Client: The target is a bacterial 4-vinyl reductase 4VR domain-containing protein.

Target sequence: MPGVRGNSFATINRWLGQNLSVEDYRELISSMRPPVTRILTKPEGWSWYPLEYLSEILLSLKDSKNLRNGETLDQLGRFLADEDMGGAPKTTTSFMPMPRVLPRVPFLWSRSMDCGDFNILLVSESENKASICLSGYDGGPMHCALIRAWLERTFELMSGGKVSVEETSCRYANGGNACHWEVSWE

Starting minibinder: MEVKVTKKEIKEAYELSNKFLFNDDFTVDSLDDDTIKTLKEFYKKYDRNFAKNFLKLLRYDKELR

Predicted starting complex, target first:
Amino acid sequence: MPGVRGNSFATINRWLGQNLSVEDYRELISSMRPPVTRILTKPEGWSWYPLEYLSEILLSLKDSKNLRNGETLDQLGRFLADEDMGGAPKTTTSFMPMPRVLPRVPFLWSRSMDCGDFNILLVSESENKASICLSGYDGGPMHCALIRAWLERTFELMSGGKVSVEETSCRYANGGNACHWEVSWE
Amino acid sequence: MEVKVTKKEIKEAYELSNKFLFNDDFTVDSLDDDTIKTLKEFYKKYDRNFAKNFLKLLRYDKELR
Repeated sequence: MPGVRGNSFATINRWLGQNLSVEDYRELISSMRPPVTRILTKPEGWSWYPLEYLSEILLSLKDSKNLRNGETLDQLGRFLADEDMGGAPKTTTSFMPMPRVLPRVPFLWSRSMDCGDFNILLVSESENKASICLSGYDGGPMHCALIRAWLERTFELMSGGKVSVEETSCRYANGGNACHWEVSWE
Repeated sequence: MEVKVTKKEIKEAYELSNKFLFNDDFTVDSLDDDTIKTLKEFYKKYDRNFAKNFLKLLRYDKELR
């Protein structure tokens, strides 16, 4: 059964508390099934929970009138990346070049997700570009935008430079098995 | 088959993995035997995707050398 680490739910709940009024937060919570809201509000950080719970939360956010359209998933993805890093890049101890950052993505992903297989398809150091894909991930259409933002911010934090991540193919739009991104850096 | 891993052991493996994720100075050649043992035991017991992707990282890092 595909799962999500409890720490991810705790982080999402923290973001919701920072970005929603009490009234809007209460309305969002009431729109979801009780098992989902229990885990969102009181997860055990190192436990695995059903991926469908995350999918329900993201869908409820999309349907919510109380969040700005089109920017919510980018903001949340960026916040997840910031919280995953725990302040380490802010110490400026050591940034690494993007060719060494890229192969760390599958491992970093697997700290929060027990499903999905990230692969680095191509790296062009001369063009400062790479292609990556995520296969075997059934999180639903909201997840690709979230992951794009999470990847982009993670790469910025680890490399210390500007990084752009653009989705080039979405399995939920194209009926395929994977989502694809092109990564470019300065 | 049903090997139990404590929350403390999971947290320790996570914290140990940070040495490689966020520090360019750490390479596969600099890994000590305790780190490798911890990750292999974690792979066997509890979190196969975690361990599999860490092994991918180790192989990829070695190939860059």

Consultant: All structures and outcomes here are model predictions, and none comes from an experiment.

Client: The first round makes the replacement F50A in the binder's third helix. What happens?

Consultant: Predicted affinity is higher, and this becomes the parent sequence. The starting design has no reliable placement on the target, whereas A50 sits lightly against target F107 and S110. Phenylalanine may be too bulky to let the helix settle there.

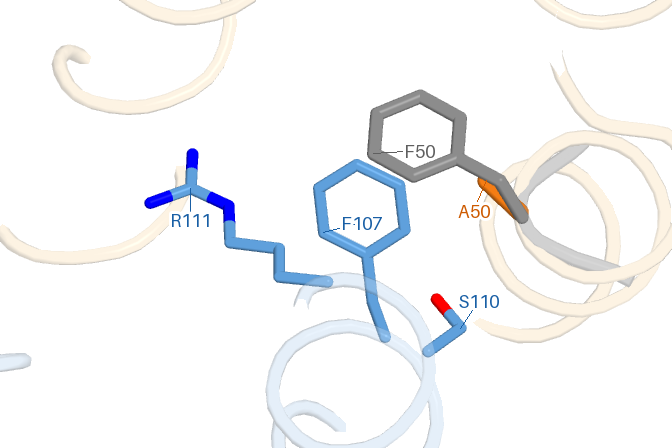
F50A beside target F107, S110 and R111, with the old side chain gray, the new one orange and target residues blue. These views use one predicted model apiece and draw its polar contacts as dashes; some don't hold up in repeat predictions, and the text doesn't count them.

Client: What about L21F/Y60M?

Consultant: Predicted affinity is far lower, so the parent sequence stays. Binder L21, in the first helix, nestles against target R104, F107 and L108 and hydrogen-bonds to R104 through its backbone, while binder Y60 rests on target P103. The variant has no dependable binding position. A rigid ring may crowd the leucine's site, but either replacement could be responsible.

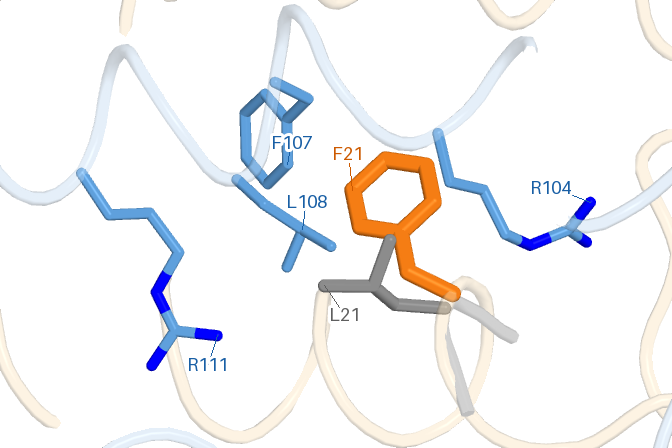
L21F with target R104, F107, L108 and R111.

Client: And A50Y/F54H?

Consultant: The pair gives lower predicted affinity and is dropped. In the parent sequence, A50 grazes target F107 and S110, and binder F54 lies against F107. Afterward the docking is uncertain. Tyrosine brings back bulk and histidine makes a hydrophobic contact more polar, so both are plausible causes.

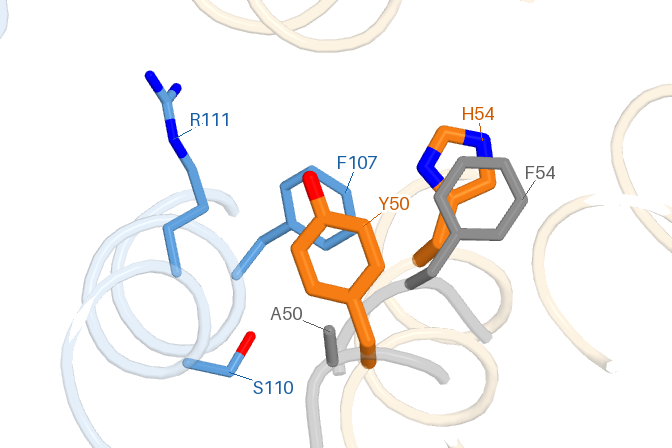
A50Y/F54H with target F107, S110 and R111.

Client: How does Y43V fare?

Consultant: Predicted affinity is lower, and we keep tyrosine. Binder Y43, in the second helix, also leans on target F107, and with valine the complex has no clear arrangement. The shorter side chain probably cannot reach that ring.

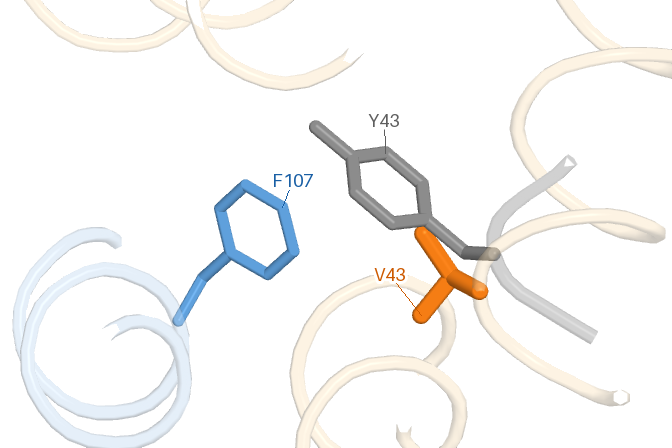
Y43V with target F107.

Client: What does V28A/N49K do?

Consultant: It gives higher predicted affinity and becomes the parent sequence. Binder loop position 28 makes no lasting target contact either way. Binder N49 touches target D114 and hydrogen-bonds to the M113 backbone. K49 instead lies along target S110, D114 and C115, bonds to the G116 backbone and forms a salt bridge with D117, while binder K56 loses its links to D117, F118 and N119. A long, positive side chain seems suited to this acidic stretch, though neither replacement is tried alone.

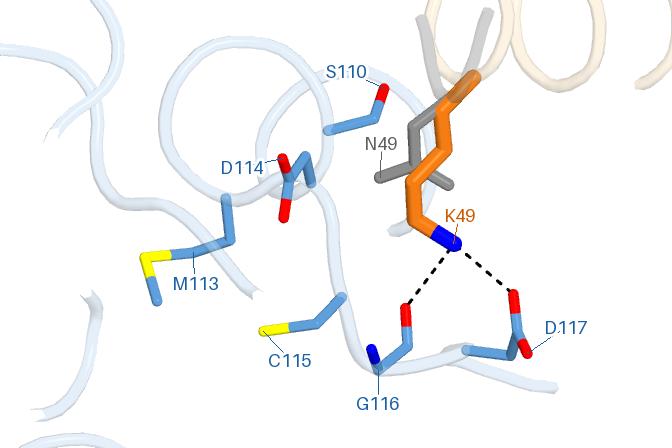
N49K with target S110, M113, D114, C115, G116 and D117.

Client: What comes of N18D/Y46Q/R65D?

Consultant: Predicted affinity is much lower, and all three are discarded. Binder N18 hydrogen-bonds to target R111, binder Y46 bonds to target R5 and lies against R5 and W46, and binder R65 is near the like-charged target R100. The variant cannot be placed reliably. Aspartates near arginines look attractive on paper, and these contacts do not reveal which replacement hurts.

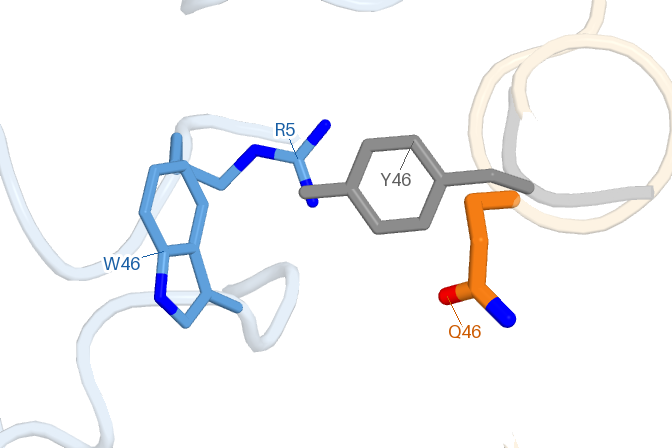
Binder Y46Q with target R5 and W46.

Client: How about D24P/L57I?

Consultant: With lower predicted affinity, it leaves the parent sequence in place. Binder D24, in a loop, touches target M96 and forms a salt bridge with R100. Proline gives up that bridge but spreads across target S94, F95 and M96. In the third helix, binder L57 meets target P103, R104 and F107, whereas isoleucine misses P103. Either loss could matter.

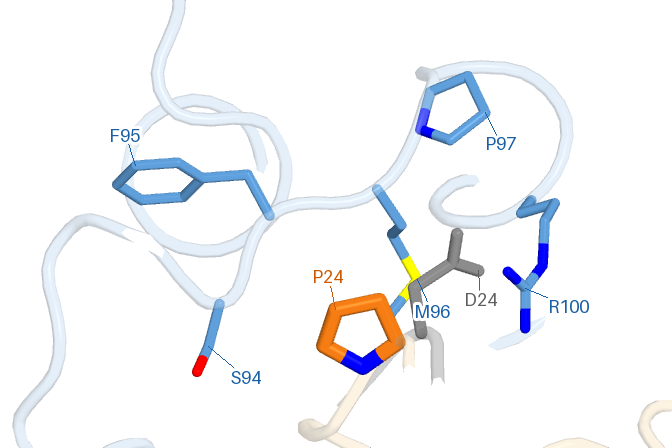
D24P with target S94, F95, M96, P97 and R100.

Client: And L57I alone?

Consultant: Predicted affinity is lower, so leucine stays. Contact with target P103 disappears again. Binder L21 also loses target L108, and binder K49 loses D114 and C115. Isoleucine branches closer to the backbone, which may shorten its reach and shift the helix. It could account for the previous round's drop without any harm from proline.

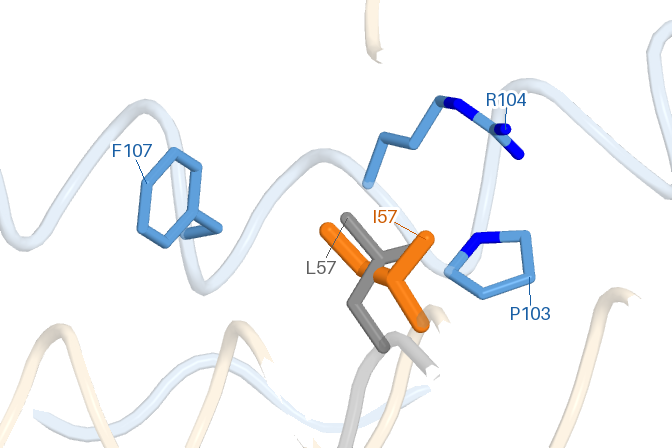
L57I with target P103, R104 and F107.

Client: What is the effect of Y60F?

Consultant: Predicted affinity is about the same, and the parent sequence is retained. Both rings rest on target P103, although binder L21 slips away from target L108. The tyrosine hydroxyl appears to contribute little.

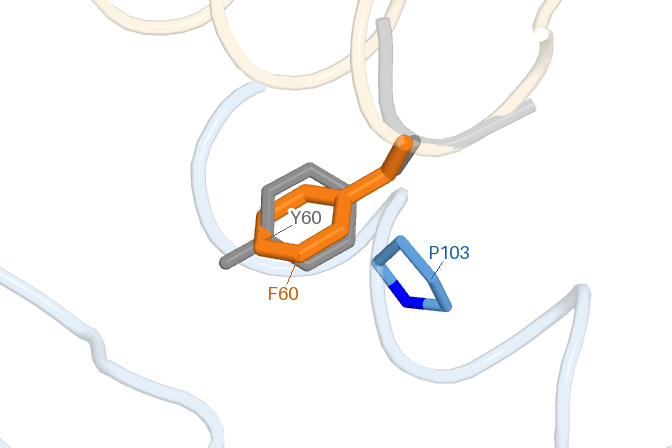
Y60F with target P103.

Client: What if we combine N23D/D24P/Y60F?

Consultant: Predicted affinity comes out higher, making this the parent sequence. Binder position 23 stays peripheral, brushing target M96 and R100 instead of S94 and M96. P24 trades the aspartate's salt bridge and M96 contact for packing against target S94 and F95 and a backbone hydrogen bond to R100. F60 remains on target P103, and binder A50 gains firmer contact with S110. Since Y60F alone is neutral, the loop pair is the likelier source. Proline may stiffen the loop while aspartate keeps a negative charge near R100.

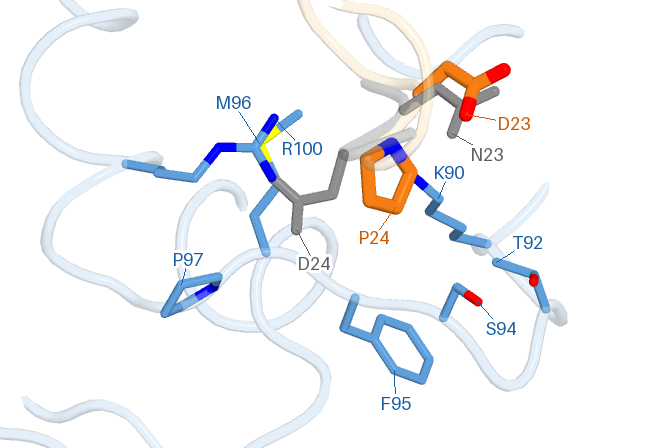
N23D/D24P with target K90, T92, S94, F95, M96, P97 and R100.

Client: What happens with I10K?

Consultant: It is set aside because predicted affinity is lower. Both side chains touch target W46 from the first helix, and binder L21 picks up target R111, but binder Y46 loses its hydrogen bond and packing with target R5. A positive charge may be unwelcome near that arginine, or isoleucine may simply cover the tryptophan better.

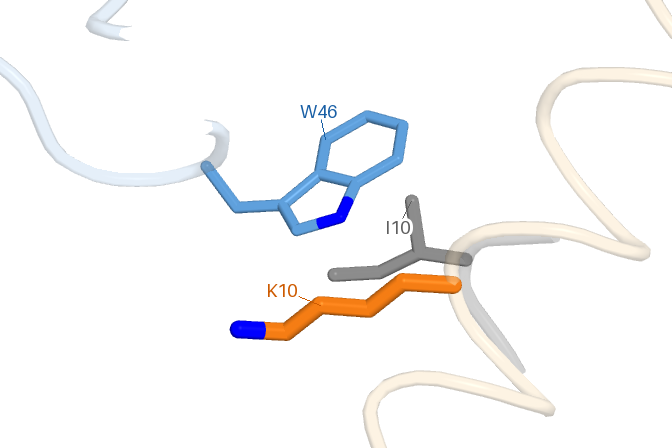
I10K with target W46.

Client: And D47S?

Consultant: Here predicted affinity is higher, and serine joins the parent sequence. At this binder loop position, a salt bridge to target R5 gives way to a hydrogen bond with target D114. Binder Y14 gains contacts with target R5 and the R111 backbone, and binder Y46 gains a backbone bond to target W48. Meanwhile binder K49 loses target S110 and G116, and A50 loses F107. Removing a negative charge near D114 may outweigh those losses.

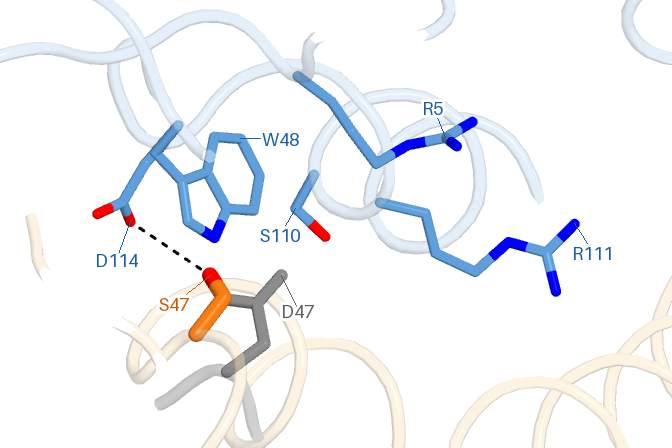
Binder D47S with target R5, W48, S110, R111 and D114.

Client: How does Y46Q/L57I turn out?

Consultant: Predicted affinity is far lower, and neither is kept. Binder Q46 retains the backbone bond to target W48 and hydrogen-bonds to R5, but lacks tyrosine's packing against both. I57 again misses target P103. Binder Y14 loses its links to target R5 and the R111 backbone, although binder S17 gains a bond to R111.

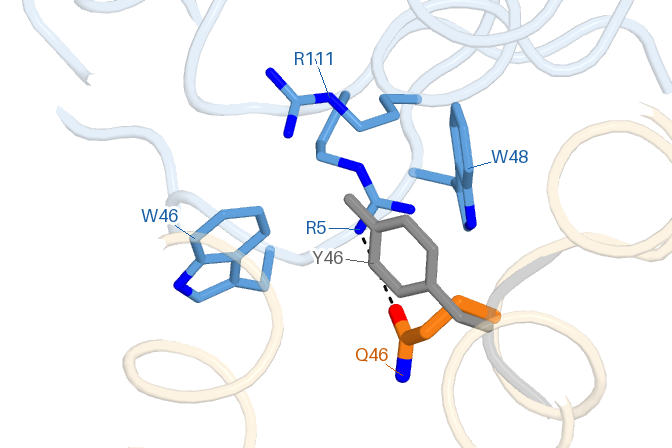
Binder Y46Q with target R5, W46, W48 and R111.

Client: What does L57I do by itself in this parent sequence?

Consultant: It gives lower predicted affinity and is not adopted. Target P103 is lost as before, and binder S47 no longer bonds to target D114, though A50 regains F107. The drop is smaller than with Y46Q included, suggesting that a polar glutamine beside the target's tryptophans carries its own cost.

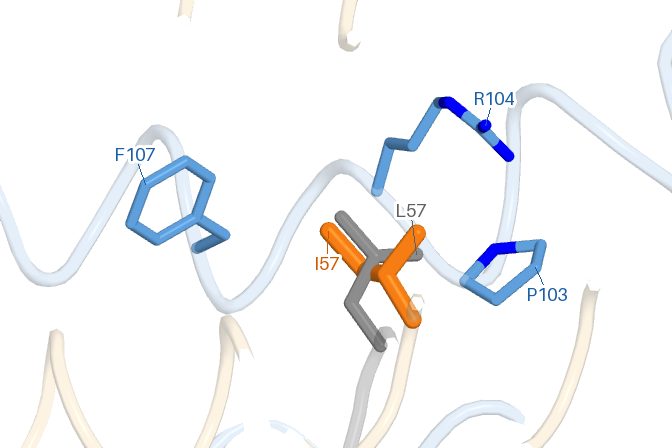
L57I with target P103, R104 and F107.

Client: And L39V/Y46I?

Consultant: Predicted affinity is higher, so both are carried forward. Binder position 39, in the second helix, has no persistent target contact before or after. Binder I46 keeps the backbone bond to target W48 but packs against W46 instead of R5 and W48. The binder's N-terminal segment joins in, with V3 against target S47 and V5 against target W46. Binder Y14 loses its R5 contact and R111 backbone bond, and binder S47 loses its bond to target D114. A compact hydrophobic side chain may help enclose target W46, though L39V could also contribute.

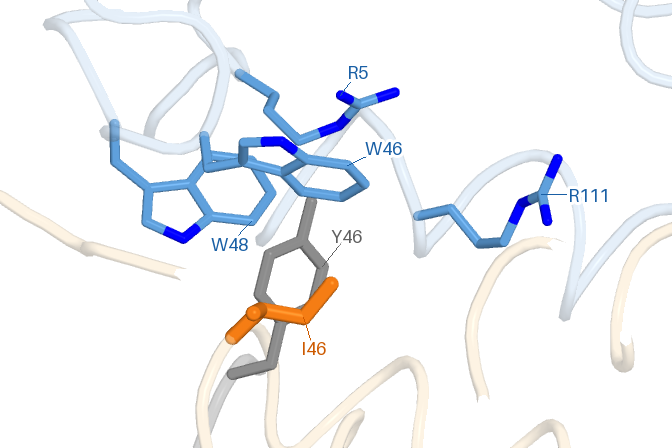
Binder Y46I with target R5, W46, W48 and R111.

Client: Which design is best overall?

Consultant: The one just made, carrying N23D/D24P/V28A/L39V/Y46I/D47S/N49K/F50A/Y60F. Its predicted affinity is far higher than the starting design's, and its interface is modelled with confidence.

Final sequence: MEVKVTKKEIKEAYELSNKFLFDPDFTADSLDDDTIKTVKEFYKKISRKAAKNFLKLLRFDKELR

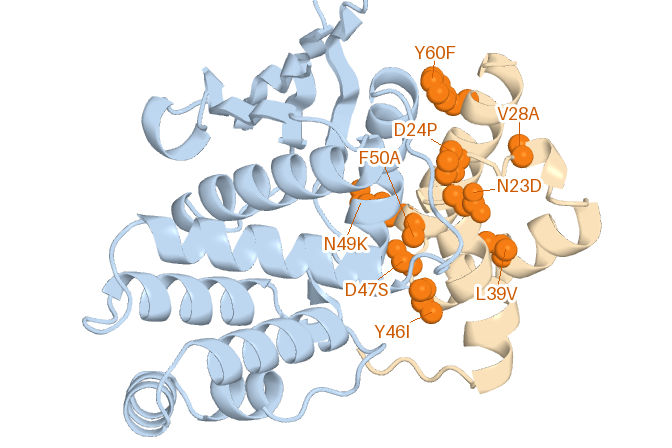
The final complex, with the target pale blue, the binder pale orange and side chains that differ from the start as orange spheres.

Client: What does this target want from a binder?

Consultant: The predictions favor hydrophobic cover for the target helix bearing P103, R104 and F107, supplied by binder L21, Y43, F54, L57 and an aromatic ring at 60. They favor leucine over isoleucine at 57, tyrosine over valine at 43, and a small residue at 50. Target W46 is surrounded by binder V3, V5, I10, Y14, F42 and I46, while binder F22 meets target M85, A88 and M158, and P24 covers S94 through M96.

Polar contacts complete the modelled interface. Binder S17, N18 and Y43 hydrogen-bond to target R111, N53 bonds to S110, K49 pairs with D117, and D61 pairs with R104. At binder position 47, small, neutral serine is preferred to aspartate.

The predictions argue against a large ring at binder position 50, lysine at 10 and glutamine at 46. L21F, F54H, N18D, Y60M and R65D appear only in combinations with lower predicted affinity, so each warrants caution, though its individual effect is unknown.